The target is the sulfur carrier subunit of bacterial molybdopterin synthase, a small protein that delivers sulfur during molybdenum cofactor biosynthesis.

Target sequence: MTASRQVPVAAGTSITVRFRFFARYAELLGKNESSVTLKAPATVADAVRALRERVPGAQALPEHPLVALNREHVLYDRPVSDGDELALLPPLAGG

Starting minibinder, 85 residues: QRISKRNRDRKLIELYYALHDDADIPELLRAMSRFKDAVRALVEADDGSYSEAAFERFIKRTFSRMIEGSPLSRSKKRRLRAVLR

This is the structural model for those sequences.
Amino acid sequence: MTASRQVPVAAGTSITVRFRFFARYAELLGKNESSVTLKAPATVADAVRALRERVPGAQALPEHPLVALNREHVLYDRPVSDGDELALLPPLAGG
Amino acid sequence: QRISKRNRDRKLIELYYALHDDADIPELLRAMSRFKDAVRALVEADDGSYSEAAFERFIKRTFSRMIEGSPLSRSKKRRLRAVLR
């Protein structure tokens, strides 16, 4: 694994991830945005887990919604940094 | 196709951001068209009984729902819905 030193964030440092919700996810949560605070180091998976644990109604979201980190399609193992934007987008296909 | 699903997801992300960022009508229509093409490519590859009419109905309903759930102004939603008719 490449443990990249992309951001000088010490372990245990608080980082804030800003969520954006679209379409039925925004309707479900009654808001277009929310934030969670995490301890570094953290991944997209950690941020989504924190959202589901802390934001009322977020348990109704799928476990692994489609995500965009700063408008880029990413996988759940991608590291997140303080101030990152993480959008959750409903899937198109029912299934 | 894994590649086709990634392309569809990328176009979906672009469309949702265009809707959320209140893009102008030409940009919204372009993002919609690109997403429609990406979905068509998946349906044609995956379904041996592809029907153009069924696809068009599905995509129109999908766009209507996406527009309805977006933060676009009422005027812009009305204009986009008119185009979809």

The target's site is built mostly from loops. Phe22, Ala23, Leu66, Ala68, Ala87 and the stretch from Leu89 to Ala93 offer nonpolar surface, while Arg20, Arg24, Arg71, His73 and Glu85 add polar and charged groups. The starting binder meets it mainly with helix 2, with help from helices 3 and 4.

All structures and binding effects here are computed, and none are measured. Each mutant is made from the best design so far, called the baseline, and compared with it. From here on, residues belong to the binder unless identified as the target's.

The first mutant is D21L, in helix 2, and its predicted binding strength seems level with the baseline. Asp21 forms salt bridges with target Arg20 and Arg71, whereas leucine only grazes the latter. Tyr17 picks up a contact with target Glu85, which may offset the loss. The edit is not kept.

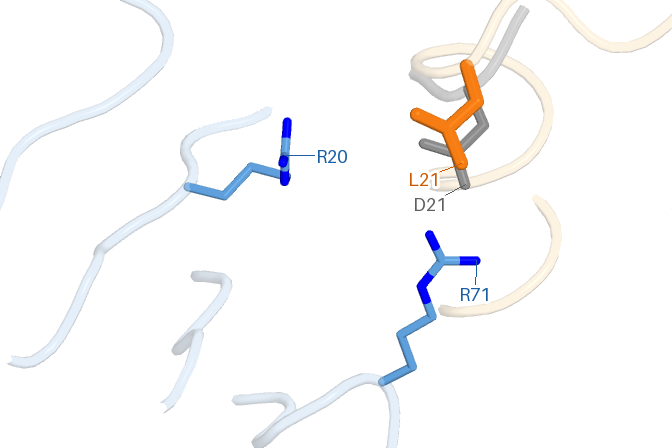
D21L beside target Arg20 and Arg71, with the old side chain in gray, the new one in orange and target residues in blue. In every panel, a dashed line is a polar contact in that particular model; the text follows the consensus of the predictions, so the two can differ.

After L12F+F35Q, predicted binding is sharply reduced. In the baseline, Leu12 in helix 2 rests against target Leu66, and Phe35 in helix 3 against target Leu92. The mutant cannot be placed reliably on the target, and either the extra bulk at 12 or the polar amide at 35 could be responsible.

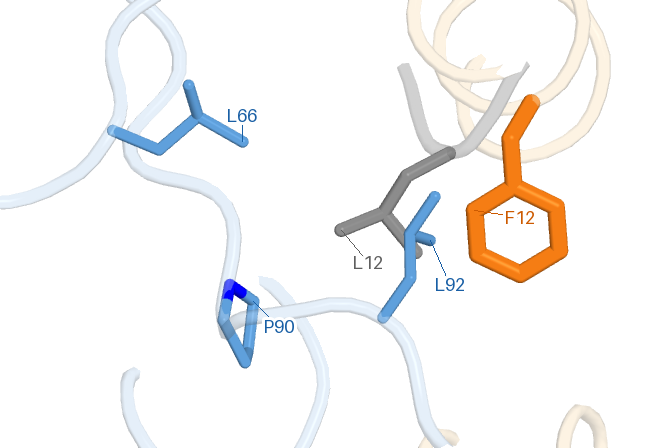
L12F with target Leu66, Pro90 and Leu92.

With D9V+L12R, the binder is expected to hold the target about as firmly, so the baseline stands. Loop position 9 trades its contact with target Leu66 for target His73. Arg12 also leaves target Leu66 and hydrogen bonds to the backbone of target Pro90. The gains and losses may simply cancel.

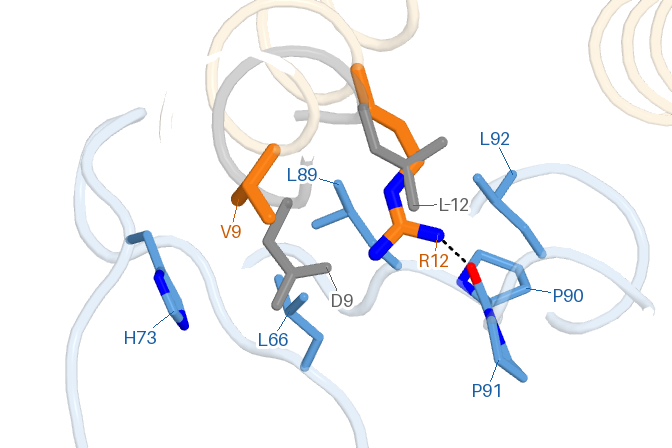
D9V+L12R with target Leu66, His73 and Leu89 through Leu92.

For R6D+G69E, predicted affinity goes up. Arg6 in helix 1 only brushes target His73, but aspartate hydrogen bonds to it. In helix 4, Glu69 supplies a side chain to lay against target Ala23, which glycine hardly reaches. Arg65 also gains a hydrogen bond to the backbone of target Leu92. The credit cannot be divided, and both edits enter the baseline.

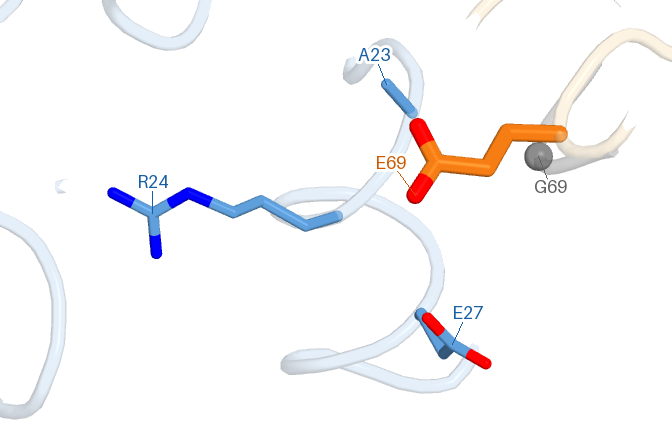
G69E with target Ala23, Arg24 and Glu27.

Given L12H+Y17W, modelled binding drops steeply. In the baseline, Leu12 now lies against target Leu92, while Tyr17 nestles among target Phe22, Arg71, Glu85 and Ala87 and hydrogen bonds to the glutamate. The edits make one helix 2 residue more polar and the other larger, but no trustworthy complex emerges to show which matters.

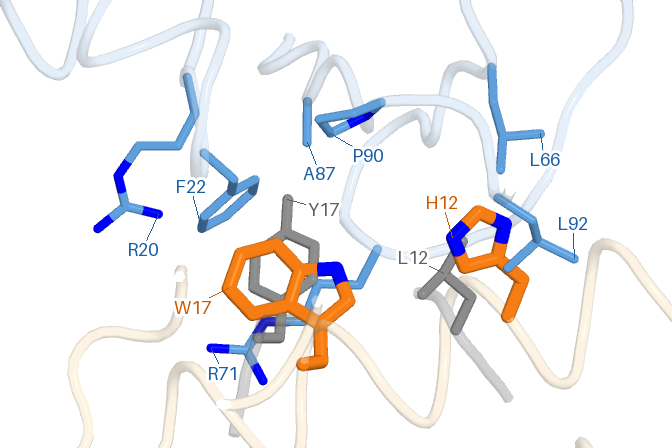
L12H+Y17W with target residues including Phe22, Leu66, Arg71 and Leu92.

With D6L in place, the binder is predicted to outbind the baseline. Leucine gives up the hydrogen bond to target His73 and packs against that residue instead. Nonpolar contact with the histidine apparently serves this spot better than the polar bond does, and Leu6 is carried forward.

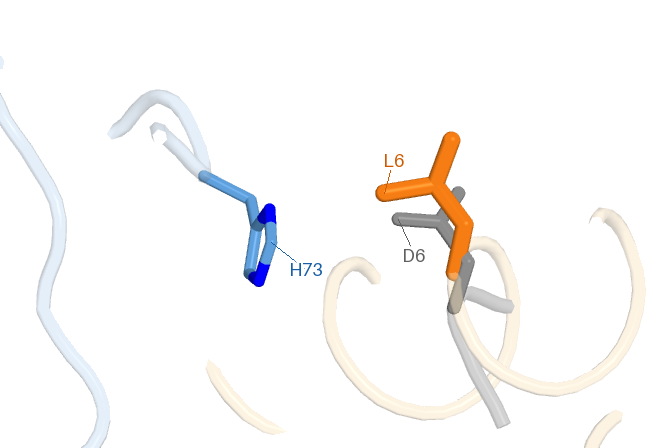
D6L beside target His73.

Computed binding strength for E56R seems level with the baseline. This helix 4 position makes no lasting contact with the target as either glutamate or arginine, which probably explains why reversing its charge does so little. Glu56 stays.

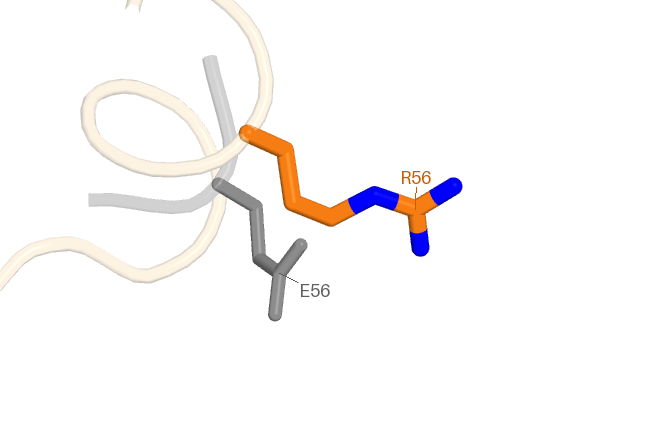
E56R, with no target residue close enough to draw.

After Y17W alone, predicted binding is greatly reduced. Tryptophan still touches target Arg20, Phe22 and Arg71, but loses target Ala87 and Glu85, hydrogen bond included. The effects spread: Asp21 loses its salt bridge to target Arg20, Arg65 releases the backbone of target Leu92, and Leu12 shifts from that leucine to target Leu66. The larger ring, lacking tyrosine's hydroxyl, seems to fit poorly and unsettle the wider interface.

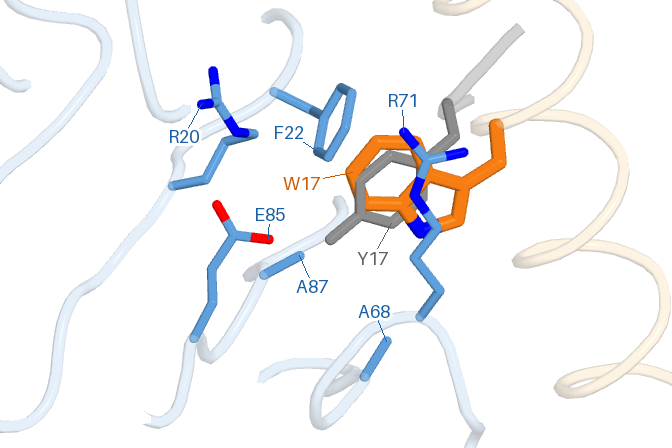
Y17W with target Arg20, Phe22, Ala68, Arg71, Glu85 and Ala87.

With I13L, the binder is expected to hold the target far less firmly. From helix 2, Ile13 sits against target Ala68, His73 and Leu89. Leucine keeps these partners and adds target Arg71, while Asp9 loses target Leu66. Those contacts hardly explain so large a fall, though isoleucine's branching close to the backbone may suit the surface better.

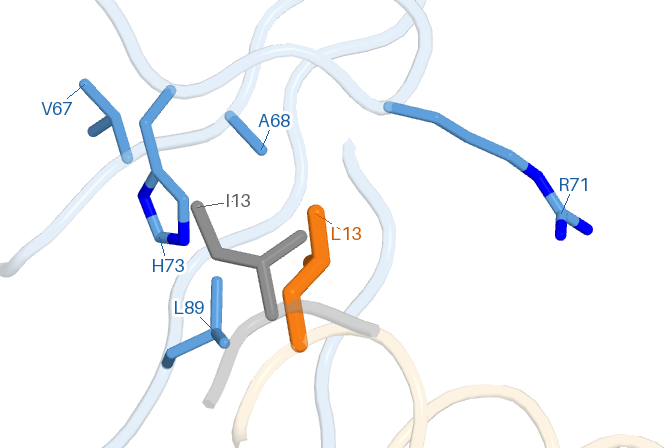
I13L with target Val67, Ala68, Arg71, His73 and Leu89.

For L6K, predicted affinity goes down. Lysine only skims target His73, where leucine packs against it, and a new contact between Ile13 and target Arg71 does not make up the difference. The original arginine also made little contact, suggesting that long, positive side chains settle poorly here.

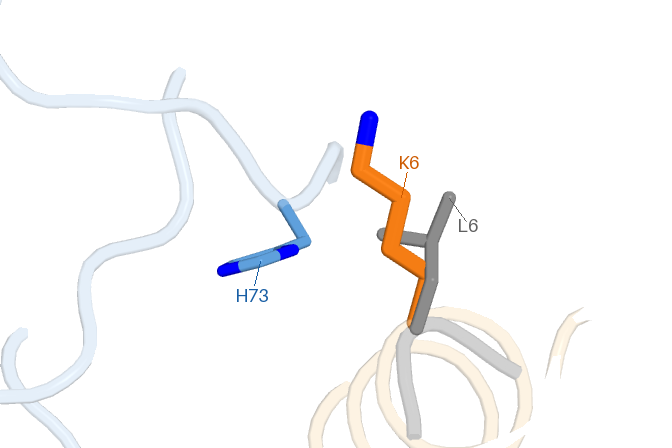
L6K beside target His73.

Given Y16A+D21E, both in helix 2, modelled binding drops. Tyr16 spans target Phe22, Leu89 and Pro90, but alanine reaches only the phenylalanine. Glu21 keeps the salt bridge to target Arg71 and loses the one to target Arg20, which now hydrogen bonds with His20. Since D21L was tolerated earlier, the missing ring is the likelier cause, although this mutant does not isolate it.

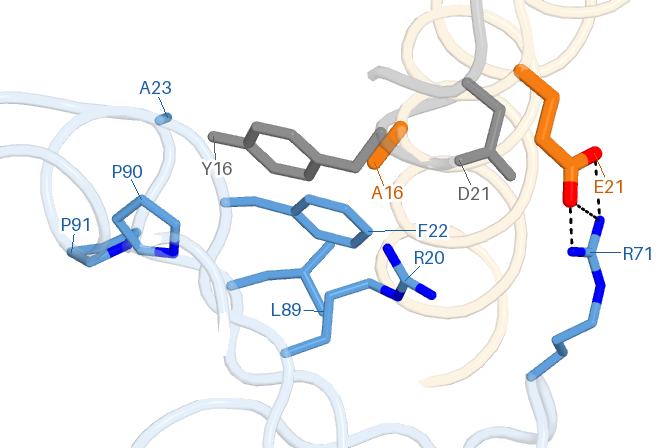
Y16A+D21E with target residues including Arg20, Phe22, Arg71, Leu89 and Pro90.

With D9H in place, the binder is predicted to outbind the baseline. Asp9 leans on target Leu66, yet histidine has no stable target contact at all. The gains appear next door in helix 1, where Asn7 meets target Pro91 and hydrogen bonds to the backbone of target Leu92, a bond Arg65 gives up. Arg8 also settles against target His73. His9 may therefore act indirectly, by changing how the loop positions helix 1. It joins the baseline.

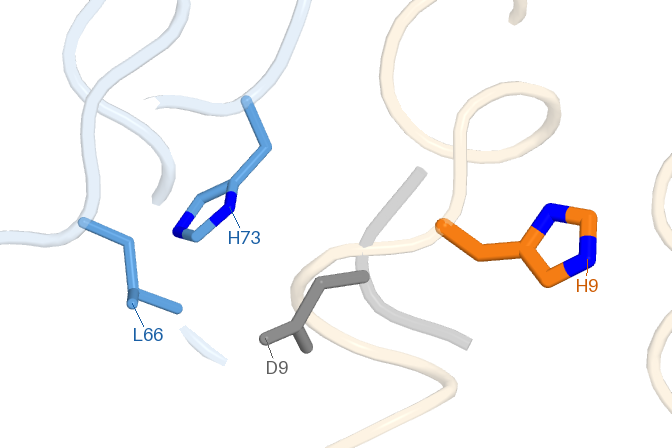
D9H with target Leu66 and His73.

Computed binding strength for I13V seems lower than for the baseline. Valine touches the same target residues, Ala68, Arg71, His73 and Leu89, with one carbon fewer. However, the new Asn7 and Arg8 contacts disappear, and His9 moves onto target Leu66 and His73. Together with I13L, this suggests that both size and shape matter at position 13.

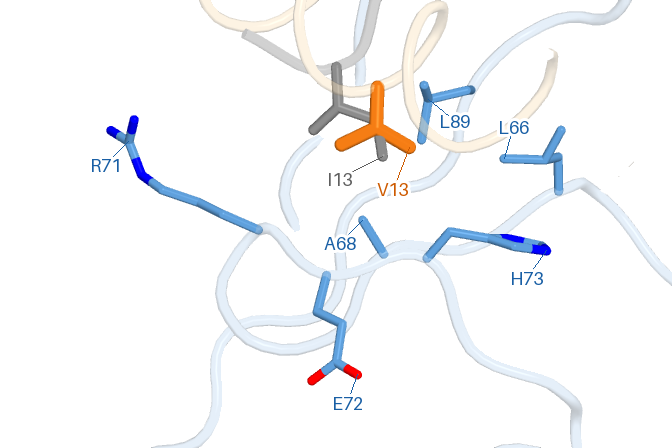
I13V with target residues including Ala68, Arg71, His73 and Leu89.

After H20F+Y50M, predicted binding is heavily reduced, and no dependable bound arrangement is found. In the baseline, His20 lies against target Phe22 and hydrogen bonds to the backbone of target Ala23, which a phenylalanine side chain cannot do. Tyr50 sits in a loop without steady target contact, but could matter to the binder's fold, so the cause stays open.

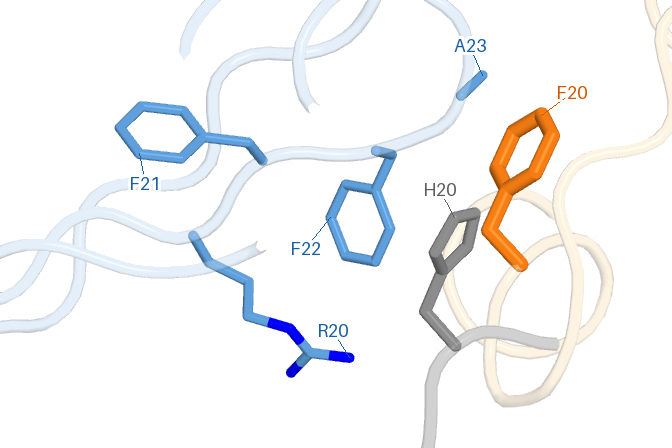
H20F with target Arg20, Phe21, Phe22 and Ala23.

With F35Y, the binder is expected to hold the target much less firmly. Either ring contacts target Leu92, but with tyrosine, Asn7 loses target Pro91 and Leu92, Arg8 loses target His73, and His9 moves against target Leu66. The added hydroxyl may be hard to accommodate in nonpolar surroundings, disturbing how helix 1 sits.

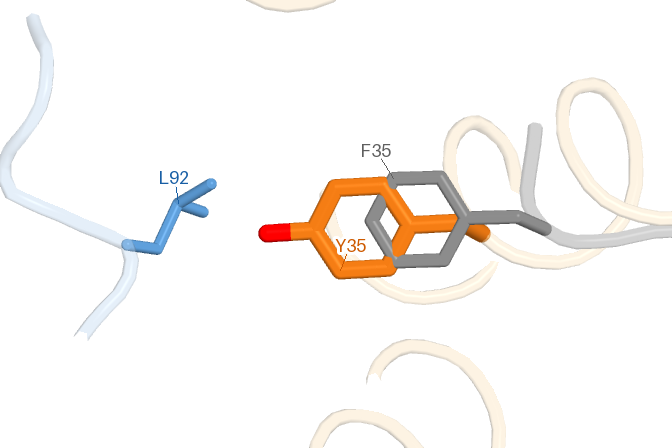
F35Y beside target Leu92.

For H9N, predicted affinity goes down. Asparagine touches target Leu66 and His73, and Glu69 gains a salt bridge with target Arg24, but the same Asn7 and Arg8 contacts are lost again. Direct contact from position 9 seems to be worth less than the helix 1 arrangement that accompanies histidine.

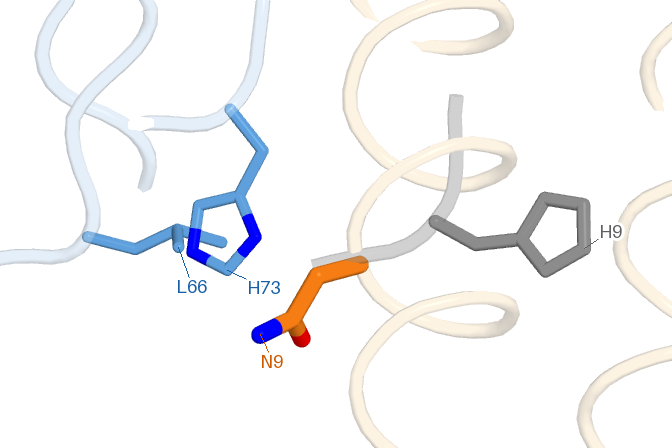
H9N with target Leu66 and His73.

Given S49D+M66K, modelled binding drops sharply. Ser49 is a loop residue with no lasting target contact, and Met66 in helix 4 only grazes target Leu92. With no credible complex for the mutant, contacts cannot explain the result. One possibility is that a new charge disrupts the binder's own packing.

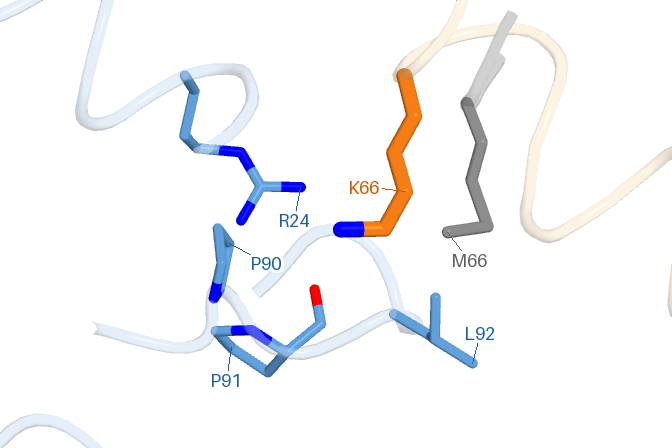
M66K, laid onto the earlier design's pose, with target Arg24, Pro90, Pro91 and Leu92.

With H9N+T62K in place, the binder is predicted to underperform the baseline. Position 9 has no steady target contact this time, before or after. Thr62 in helix 4 rests on target Leu92, whereas lysine only brushes target Leu92 and Ala93. Because H9N is unfavorable on its own, the contribution of T62K is uncertain.

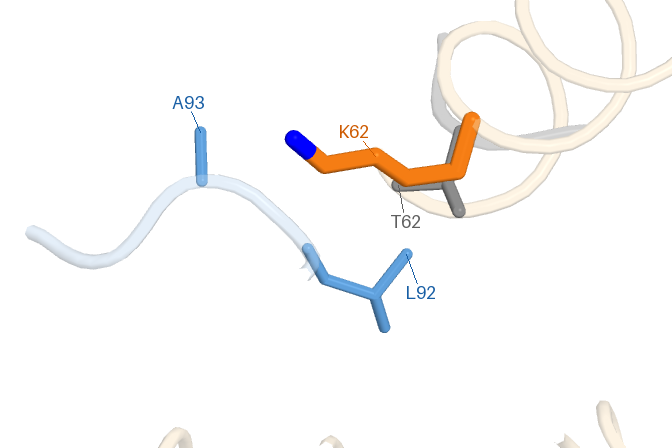
T62K with target Leu92 and Ala93.

The best design overall is the starting binder with R6L+D9H+G69E. Its predicted binding is far better than that of the start, and its interface is modelled with confidence.

Final sequence: QRISKLNRHRKLIELYYALHDDADIPELLRAMSRFKDAVRALVEADDGSYSEAAFERFIKRTFSRMIEESPLSRSKKRRLRAVLR

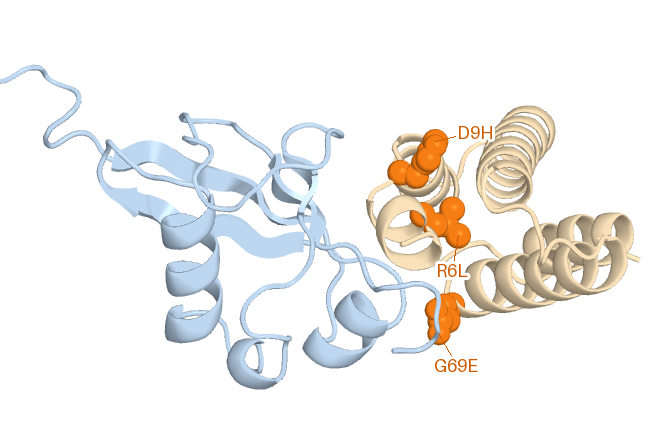
The whole final complex, with the target in pale blue, the binder in pale orange and side chains that differ from the start as orange spheres.

The predictions favor a binder anchored by closely fitted side chains on helix 2. That means isoleucine at 13 against target Ala68, His73 and Leu89, and tyrosine at 17 to pack by target Phe22 and hydrogen bond to target Glu85. Tyr16 and His20 pair ring contacts on target Phe22 with hydrogen bonds to the target backbone, though neither was edited alone. Asp21 complements target Arg20 and Arg71, but its charge looks dispensable in the starting design.

Around target Leu92, the favored design places Leu12, Phe35 and Thr62, with the clearest evidence for a ring without a hydroxyl at 35. The predictions also prefer leucine at 6 to the charged alternatives, and histidine at 9, which appears to help Asn7 and Arg8 engage the target. Glu69 covers target Ala23, although its separate benefit is untested.

The changes to avoid, by these predictions, are reshaping or shrinking Ile13, enlarging Tyr17 to tryptophan, adding a hydroxyl to Phe35 and giving up the helix 1 contacts. Against this target, even a conservative swap can carry a large predicted cost.